The target is a heme-degrading domain-containing protein.

Target sequence: MTRPEPAYTVADLEPLNSLQFTHFTNDDAVALGLQAVEVIREWKLNLAVDIVLGDDLVFRAKLGSSGPDNNPWLAGKAAAARHFGEPSLLVRLRHVEAGTEFIDLDLDHDRMKGHGGSIPLRVDGTIVGTITMSGEPDTIDHQTAAEAITRYLATERTAT

Starting binder sequence: SPDPEALLRLTLPDGSEVELYLADSPEPIFAVIRAVNGDFDPSNFDFDSPNAANLRRKIRREGPSAEEFREFLRDFAERLERQ

Predicted structure:
Amino acid sequence: MTRPEPAYTVADLEPLNSLQFTHFTNDDAVALGLQAVEVIREWKLNLAVDIVLGDDLVFRAKLGSSGPDNNPWLAGKAAAARHFGEPSLLVRLRHVEAGTEFIDLDLDHDRMKGHGGSIPLRVDGTIVGTITMSGEPDTIDHQTAAEAITRYLATERTAT
Amino acid sequence: SPDPEALLRLTLPDGSEVELYLADSPEPIFAVIRAVNGDFDPSNFDFDSPNAANLRRKIRREGPSAEEFREFLRDFAERLERQ
């Protein structure tokens, strides 16, 4: 049996725009990436994940049946999240709510994908990077990235 | 286009891959290895190998003394070379 897709609304996702870190280094990105690997394995998913800070790929994993074919989707979802400044699923859901289509936007659709799975990482109001998933339905891609962030934050709080 | 040069790449028996491209200190390197392979023994890392020298050059921040960092990496390199 496959993992059921969560039913997200715009209102469910908008609070992620307020998610902030006090700092976020390459080592923090690796720790987040390891949380993502743990979630993917526990949930028995077929997902590629990457974490990018600035222009730098820091961490990538390809689990289950995911592979190199996921790379353009990882890059495209991350590009959408950075361009619009919000989770890529929220970008898609705003179009659904408005009755508009992402494909009608005047942008490079080979390089920017309006599908869920990428979440901006913020420090002091500035997007410093993304965590991005590809390989399942886009609501599950998003849910998995969000769970990784939740687990990472819980770990950081117990470390103090 | 060519992939960036990975600092560490682990391939699991089922073909899954975990790839680390940047680290500021040695601890994330060991964390990746332990998360993927829980019975990793870092005491076997060979600091004199080309893999270990490559790894040292890619660490970007000032960390523990060179000798402390070399000690952490010594154990890691031996496990890589046995794969």

The structures and binding effects described here may be plausible, but all are computed and none is measured.

Are D24Q, P28N, V32M and R61H together expected to increase the binder's affinity for the target?

Prediction: No, a large decrease is expected. In the starting design, the first current lead, binder loop residue Asp24 hydrogen-bonds to the target's Asn26 and Asp27. In the binder's first helix, Pro28 rests against target Asp27 and Val30, and Val32 against target Leu34, while binder Arg61 has no lasting contact. The variant has no reliable bound structure, and no single replacement can be blamed.

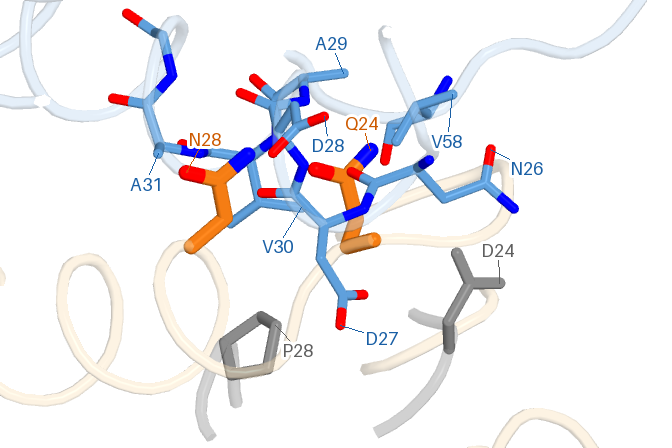
D24Q and P28N are overlaid on the earlier pose near target Asn26, Asp27 and Val30, with old side chains gray, new ones orange and target residues blue. Each close-up shows one of several predicted models, with close polar atoms joined by dashes; the text counts only contacts that most of the models share.

Is the interaction likely to be reinforced by L12W, S16H, D24H and V32Y?

Prediction: No, it is likely to be severely undermined. Binder Leu12, in the first strand, only grazes target Arg41. Ser16, in the second strand, lies against target Leu63 and hydrogen-bonds to the backbone of Gly64. All the replacements introduce larger aromatic rings, so crowding is possible, but there is no dependable pose in which to check.

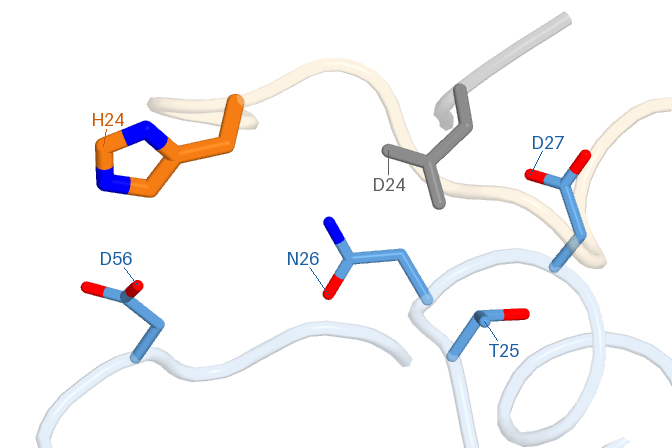
D24H is overlaid on the earlier pose near target Asn26, Asp27 and Asp56.

How would you characterise the impact of D24Q alone on the bound state?

Prediction: The bound state is greatly destabilised, and no credible pose remains. Binder Asp24 sits close to target Asp27, so removing its negative charge might seem helpful. However, it also hydrogen-bonds to both the side chain and the backbone of target Asn26. Glutamine is longer and cannot reproduce the carboxylate's geometry, which suggests that those bonds outweigh the repulsion.

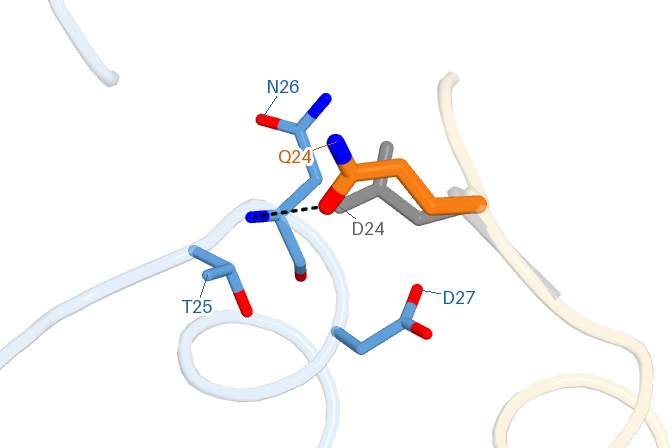
D24Q is shown with target Thr25, Asn26 and Asp27.

If L12Y, E19D, A35T and R61K were the only differences from the current lead, would binding remain the same?

Prediction: No, it would decrease. Binder Glu19, in the second strand, pairs its backbone with target Arg60 and forms a salt bridge to it. In the variant the pose shifts, and the shorter Asp19 pairs with target Lys62 instead, without that bridge. Binder Ser16 loses its contacts, and Glu17 loses its backbone pairing with Lys62.

There are gains: binder Tyr12 and Asp14 engage target Arg41, helix residue Thr35 meets target Leu34, and binder Val18 and Leu20 reach target Leu63 and Phe59, respectively. Binder Lys61 stays uninvolved. The gains apparently do not make up for the altered strand pairing, though the responsible replacement is unknown.

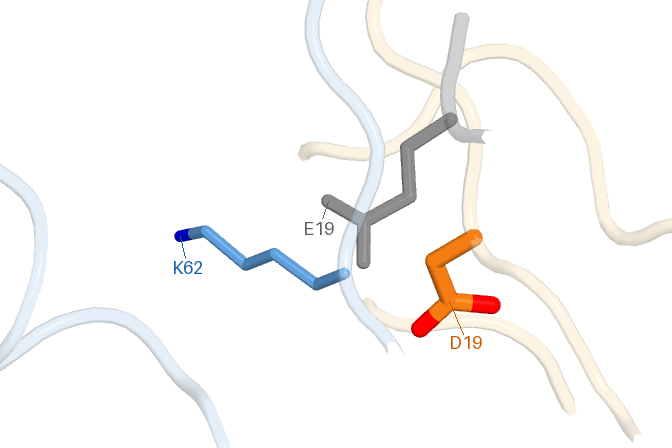
E19D is shown near target Lys62, with the old binder overlaid on the new pose.

Before S16N goes on an order sheet, does it hurt binding?

Prediction: Yes, binding suffers badly, and the binder cannot be placed with confidence. The small hydroxyl side chain of binder Ser16 bonds to the target's Gly64 backbone while fitting against Leu63. Asparagine can also hydrogen-bond, but its larger amide probably cannot do so in the same space.

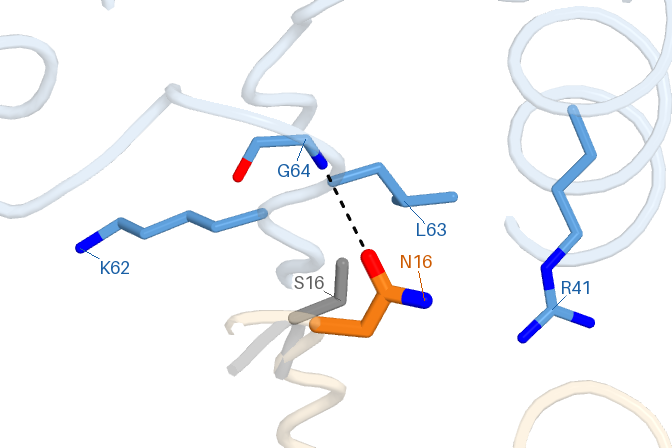
S16N is shown with target Arg41, Lys62, Leu63 and Gly64.

Could A23V give the binder a tighter hold on the target?

Prediction: No, a much looser hold, with no trustworthy pose. Binder Ala23 only brushes target Asp27, so its own contacts do not explain the loss. It lies in the loop between Leu22 and Asp24, both of which engage the target, and a branched valine may distort that loop.

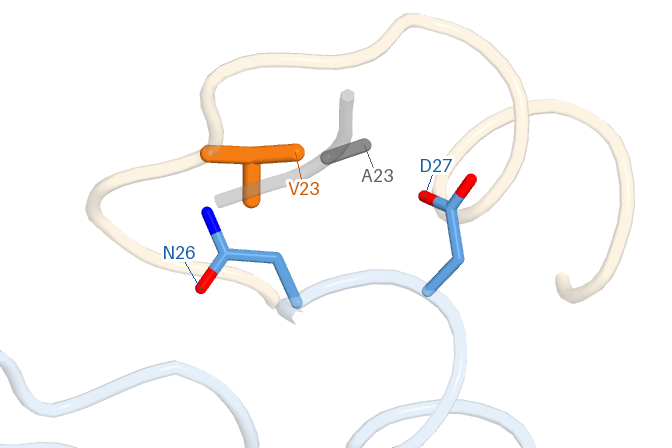
A23V is shown with target Asn26 and Asp27.

Are E19Y, D24L, S25R and V32Y expected to increase affinity?

Prediction: No, a steep decrease is expected, and no convincing complex emerges. On the binder, Tyr19 cannot form a salt bridge with target Arg60, and the leucine side chain at 24 cannot hydrogen-bond to target Asn26. Arginine might attract target Asp27, but it replaces the short loop residue Ser25, which already bonds there. Tyr32 adds bulk by target Leu34. These effects cannot be separated.

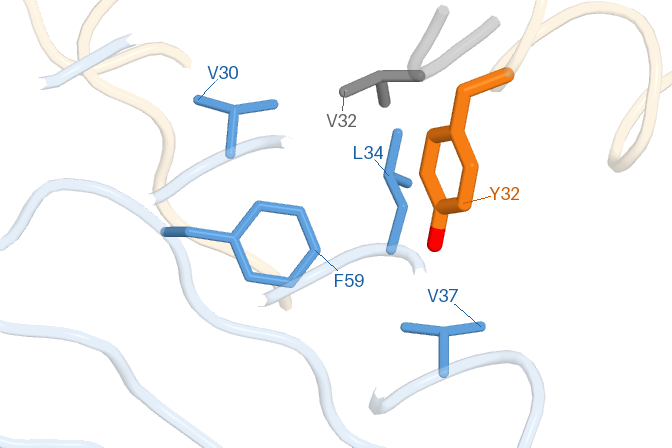
V32Y is overlaid on the earlier pose near target Val30, Leu34, Val37 and Phe59.

Is the interaction likely to be reinforced by L12N, E19K, V32L and R61W?

Prediction: No, it is likely to be heavily undermined. Binder Lys19 would put a positive charge where glutamate pairs with target Arg60, making repulsion a reasonable suspect. Yet binder Leu12 also turns polar, Val32 grows beside target Leu34, and Arg61 becomes aromatic. Without a reliable pose, the cause stays open.

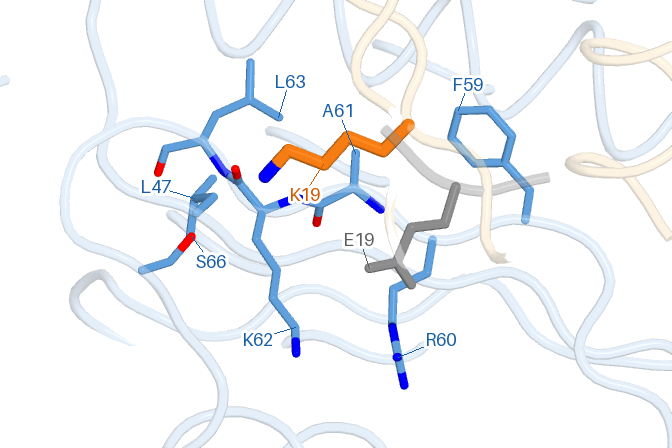
E19K is overlaid on the earlier pose near target Phe59, Arg60 and Lys62.

How would you characterise the impact of L22T on the bound state?

Prediction: The bound state is destabilised. Binder Leu22, in the loop after the second strand, nestles against target Asn26, Asp56 and Val58 and pairs its backbone with Val58. Thr22 keeps only the contact with Asn26. The longer, nonpolar leucine seems to fill this site and help hold the backbone in place.

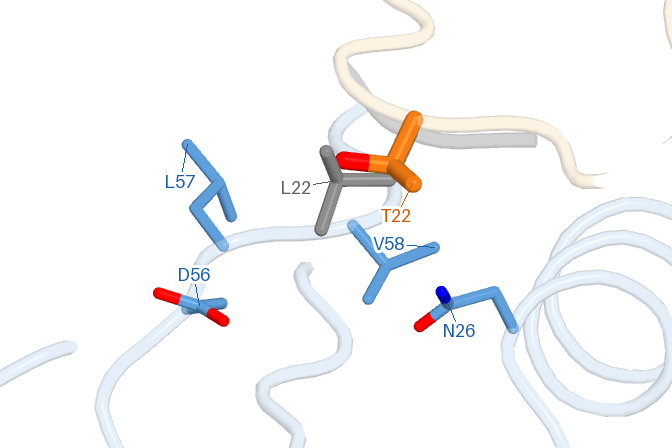
L22T is shown with target Asn26, Asp56, Leu57 and Val58.

If K58E were the only difference from the current lead, would binding remain the same?

Prediction: Yes, it would remain about the same. Position 58 lies in the binder's second helix, and neither lysine nor glutamate makes a steady contact with the target, which probably explains why reversing the charge matters so little. The replacement is not kept.

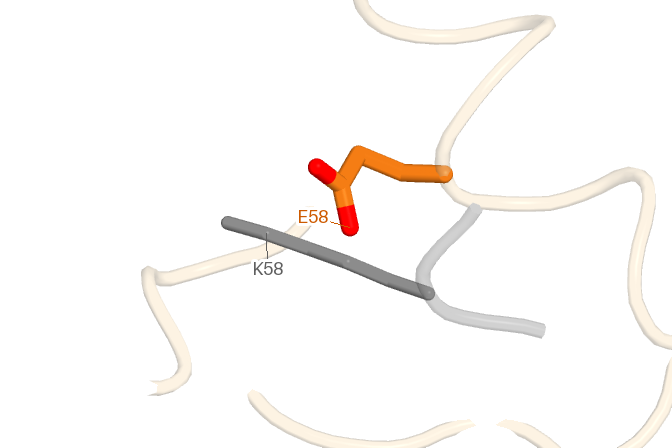
K58E is shown, with no target residue near enough to be drawn.

Before L20V goes on an order sheet, does it hurt binding?

Prediction: No, it actually helps. Binder Leu20, in the second strand, leans on target Val30. Val20 keeps that contact and also meets target Phe59. Valine is compact and favors strand geometry, so it may settle better between the target's helix and strand. This variant becomes the current lead.

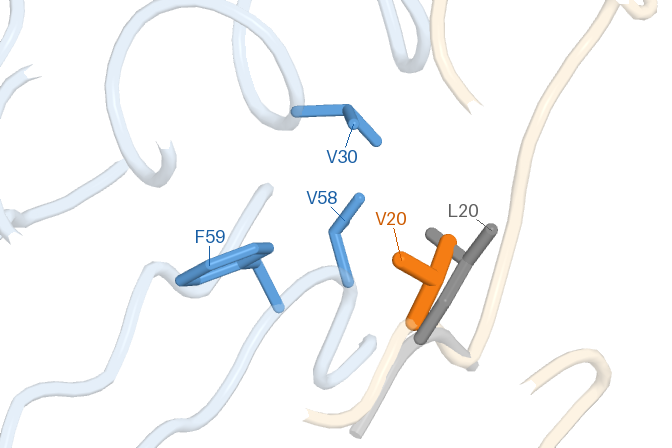
L20V is shown with target Val30, Val58 and Phe59.

Could S16E, V18E, V20Y and Y21T give the binder a tighter hold?

Prediction: No, a far looser hold, without a dependable pose. In the current lead, binder Val18 touches target Phe59 and Ala61. Binder Tyr21 covers target Leu57, Val58 and Arg60, pairs its backbone with Val58 and hydrogen-bonds to Arg60. The variant brings charge to a nonpolar patch, enlarges binder residues 16 and 20, and removes the ring at 21. Any of these could contribute.

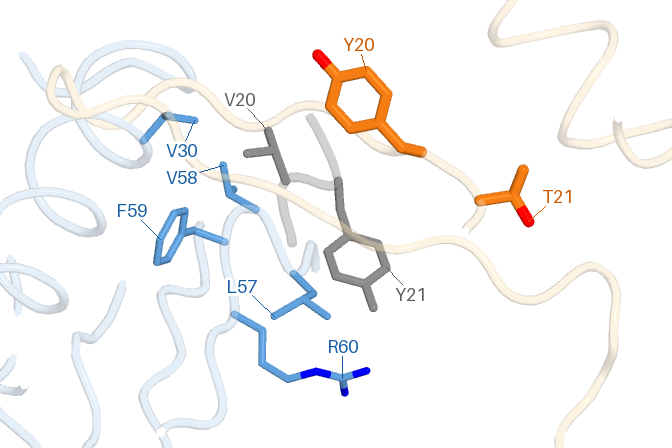
Y21T and V20Y are overlaid on the earlier pose near target Val30, Leu57, Val58, Phe59 and Arg60.

Are S1D, D3Y, E17T and N44S expected to increase affinity?

Prediction: Yes, an increase is expected. In the binder's N-terminal loop, Asp3 forms a salt bridge with target Arg60, while Ser1 has no steady partner. In the variant, Asp1 takes over the bridge and Tyr3 lies against target Leu57. Binder Thr17, a strand-favoring residue, keeps the backbone pairing with target Lys62, and loop position 44 remains out of contact. Adding nonpolar contact while retaining the charge pair may explain the gain, but no replacement is tested alone. All four carry forward into the new current lead.

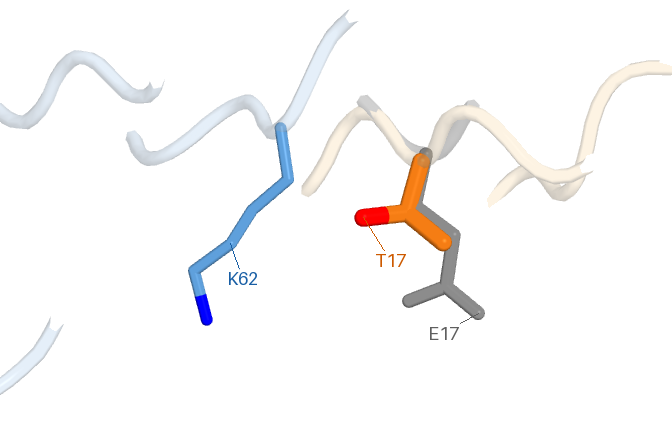
E17T is shown with target Lys62.

Is the interaction likely to be reinforced by D1P, D24W, A31M and R61Q?

Prediction: No, it is likely to be sharply undermined, leaving no credible pose. The binder loses the carboxylates that engage target Arg60 and Asn26. Binder Ala31, a helix residue that just skims target Leu34, grows longer, while position 61 has no steady contact to lose. Given the D24Q result, D24W is a suspect, though it is not isolated here.

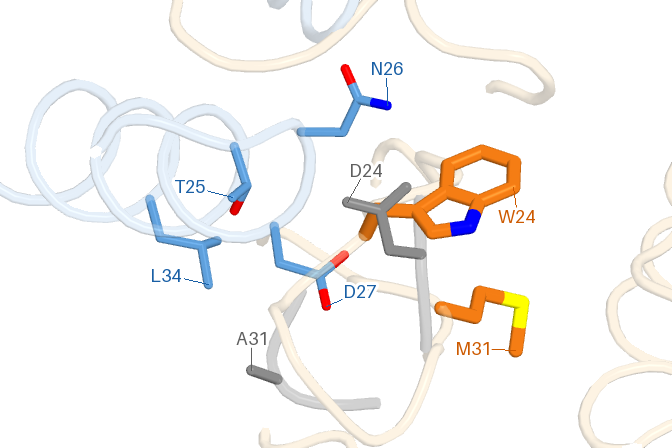
D24W and A31M are overlaid on the earlier pose near target Asn26, Asp27 and Leu34.

How would you characterise the impact of E19Q on the bound state?

Prediction: The bound state is destabilised. Binder Gln19 keeps the backbone pairing with target Arg60 but, being neutral, loses the salt bridge. Binder Tyr21 also loses its hydrogen bond to Arg60, and binder Val32 its contact with target Leu34. Since glutamine is nearly the size of glutamate, the charge itself appears to matter.

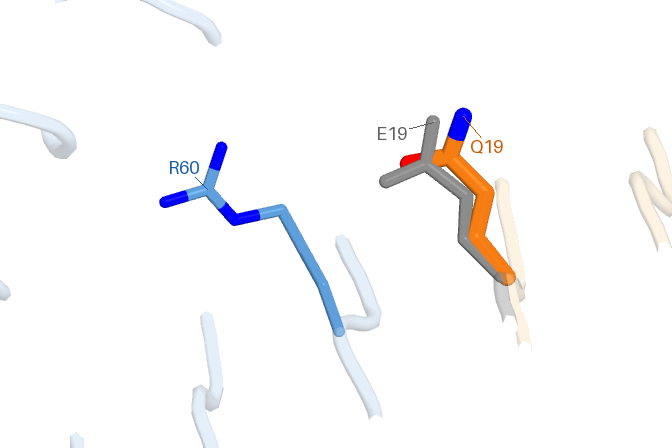
E19Q is shown with target Arg60.

If A35R were the only difference from the current lead, would binding remain the same?

Prediction: No, it would fall greatly, with no reliable pose. Binder Ala35, in the first helix, hydrogen-bonds through its backbone to target Arg41. A long, positive side chain could crowd this spot or repel Arg41. The earlier variant with the smaller, neutral Thr35 retains a pose, which fits either explanation.

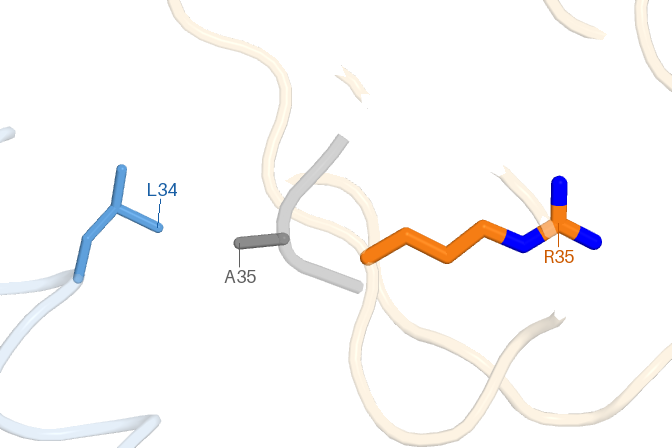
A35R is shown with target Leu34.

The best design overall carries S1D, D3Y, E17T, L20V and N44S. It is predicted to bind far better than the starting design, and its modelled interface is confident.

Final binder sequence: DPYPEALLRLTLPDGSTVEVYLADSPEPIFAVIRAVNGDFDPSSFDFDSPNAANLRRKIRREGPSAEEFREFLRDFAERLERQ

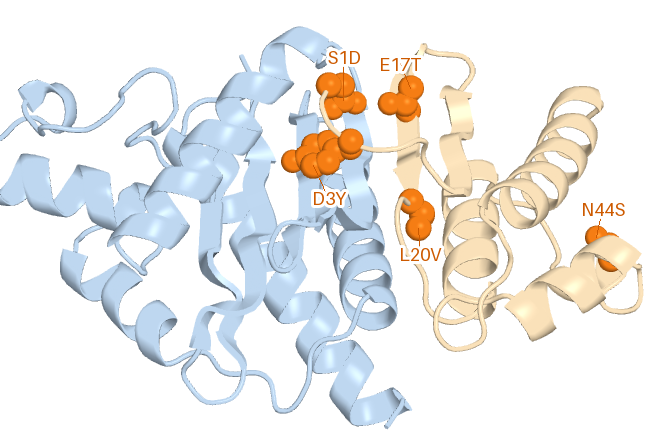
The whole final complex is shown with the target pale blue, the binder pale orange and side chains that differ from the start as orange spheres.

For this target, the predictions favor a binder that pairs its backbone along the target's strand, with binder residues 17, 19, 21 and 22 meeting target Lys62, Arg60 and Val58. Around that pairing, they favor compact nonpolar binder residues at 18 and 20 against target Phe59 and Val30, and leucine at 22 against target Val58. Glutamate at binder position 19 supplies a charge partner for target Arg60. The best design also surrounds target Arg60 and Leu57 with binder Asp1, Tyr3 and Tyr21, and sets binder Pro28 and Val32 against the target's helix, though these are never tested singly.

Short polar side chains are favored at either end of the paired stretch: binder Ser16 by the target's Gly64 backbone, and binder Asp24 by target Asn26. The predictions argue against enlarging those residues or binder Ala23, neutralising binder Glu19, trading binder Leu22 for a shorter polar residue, and placing a long positive side chain at binder position 35, near target Arg41.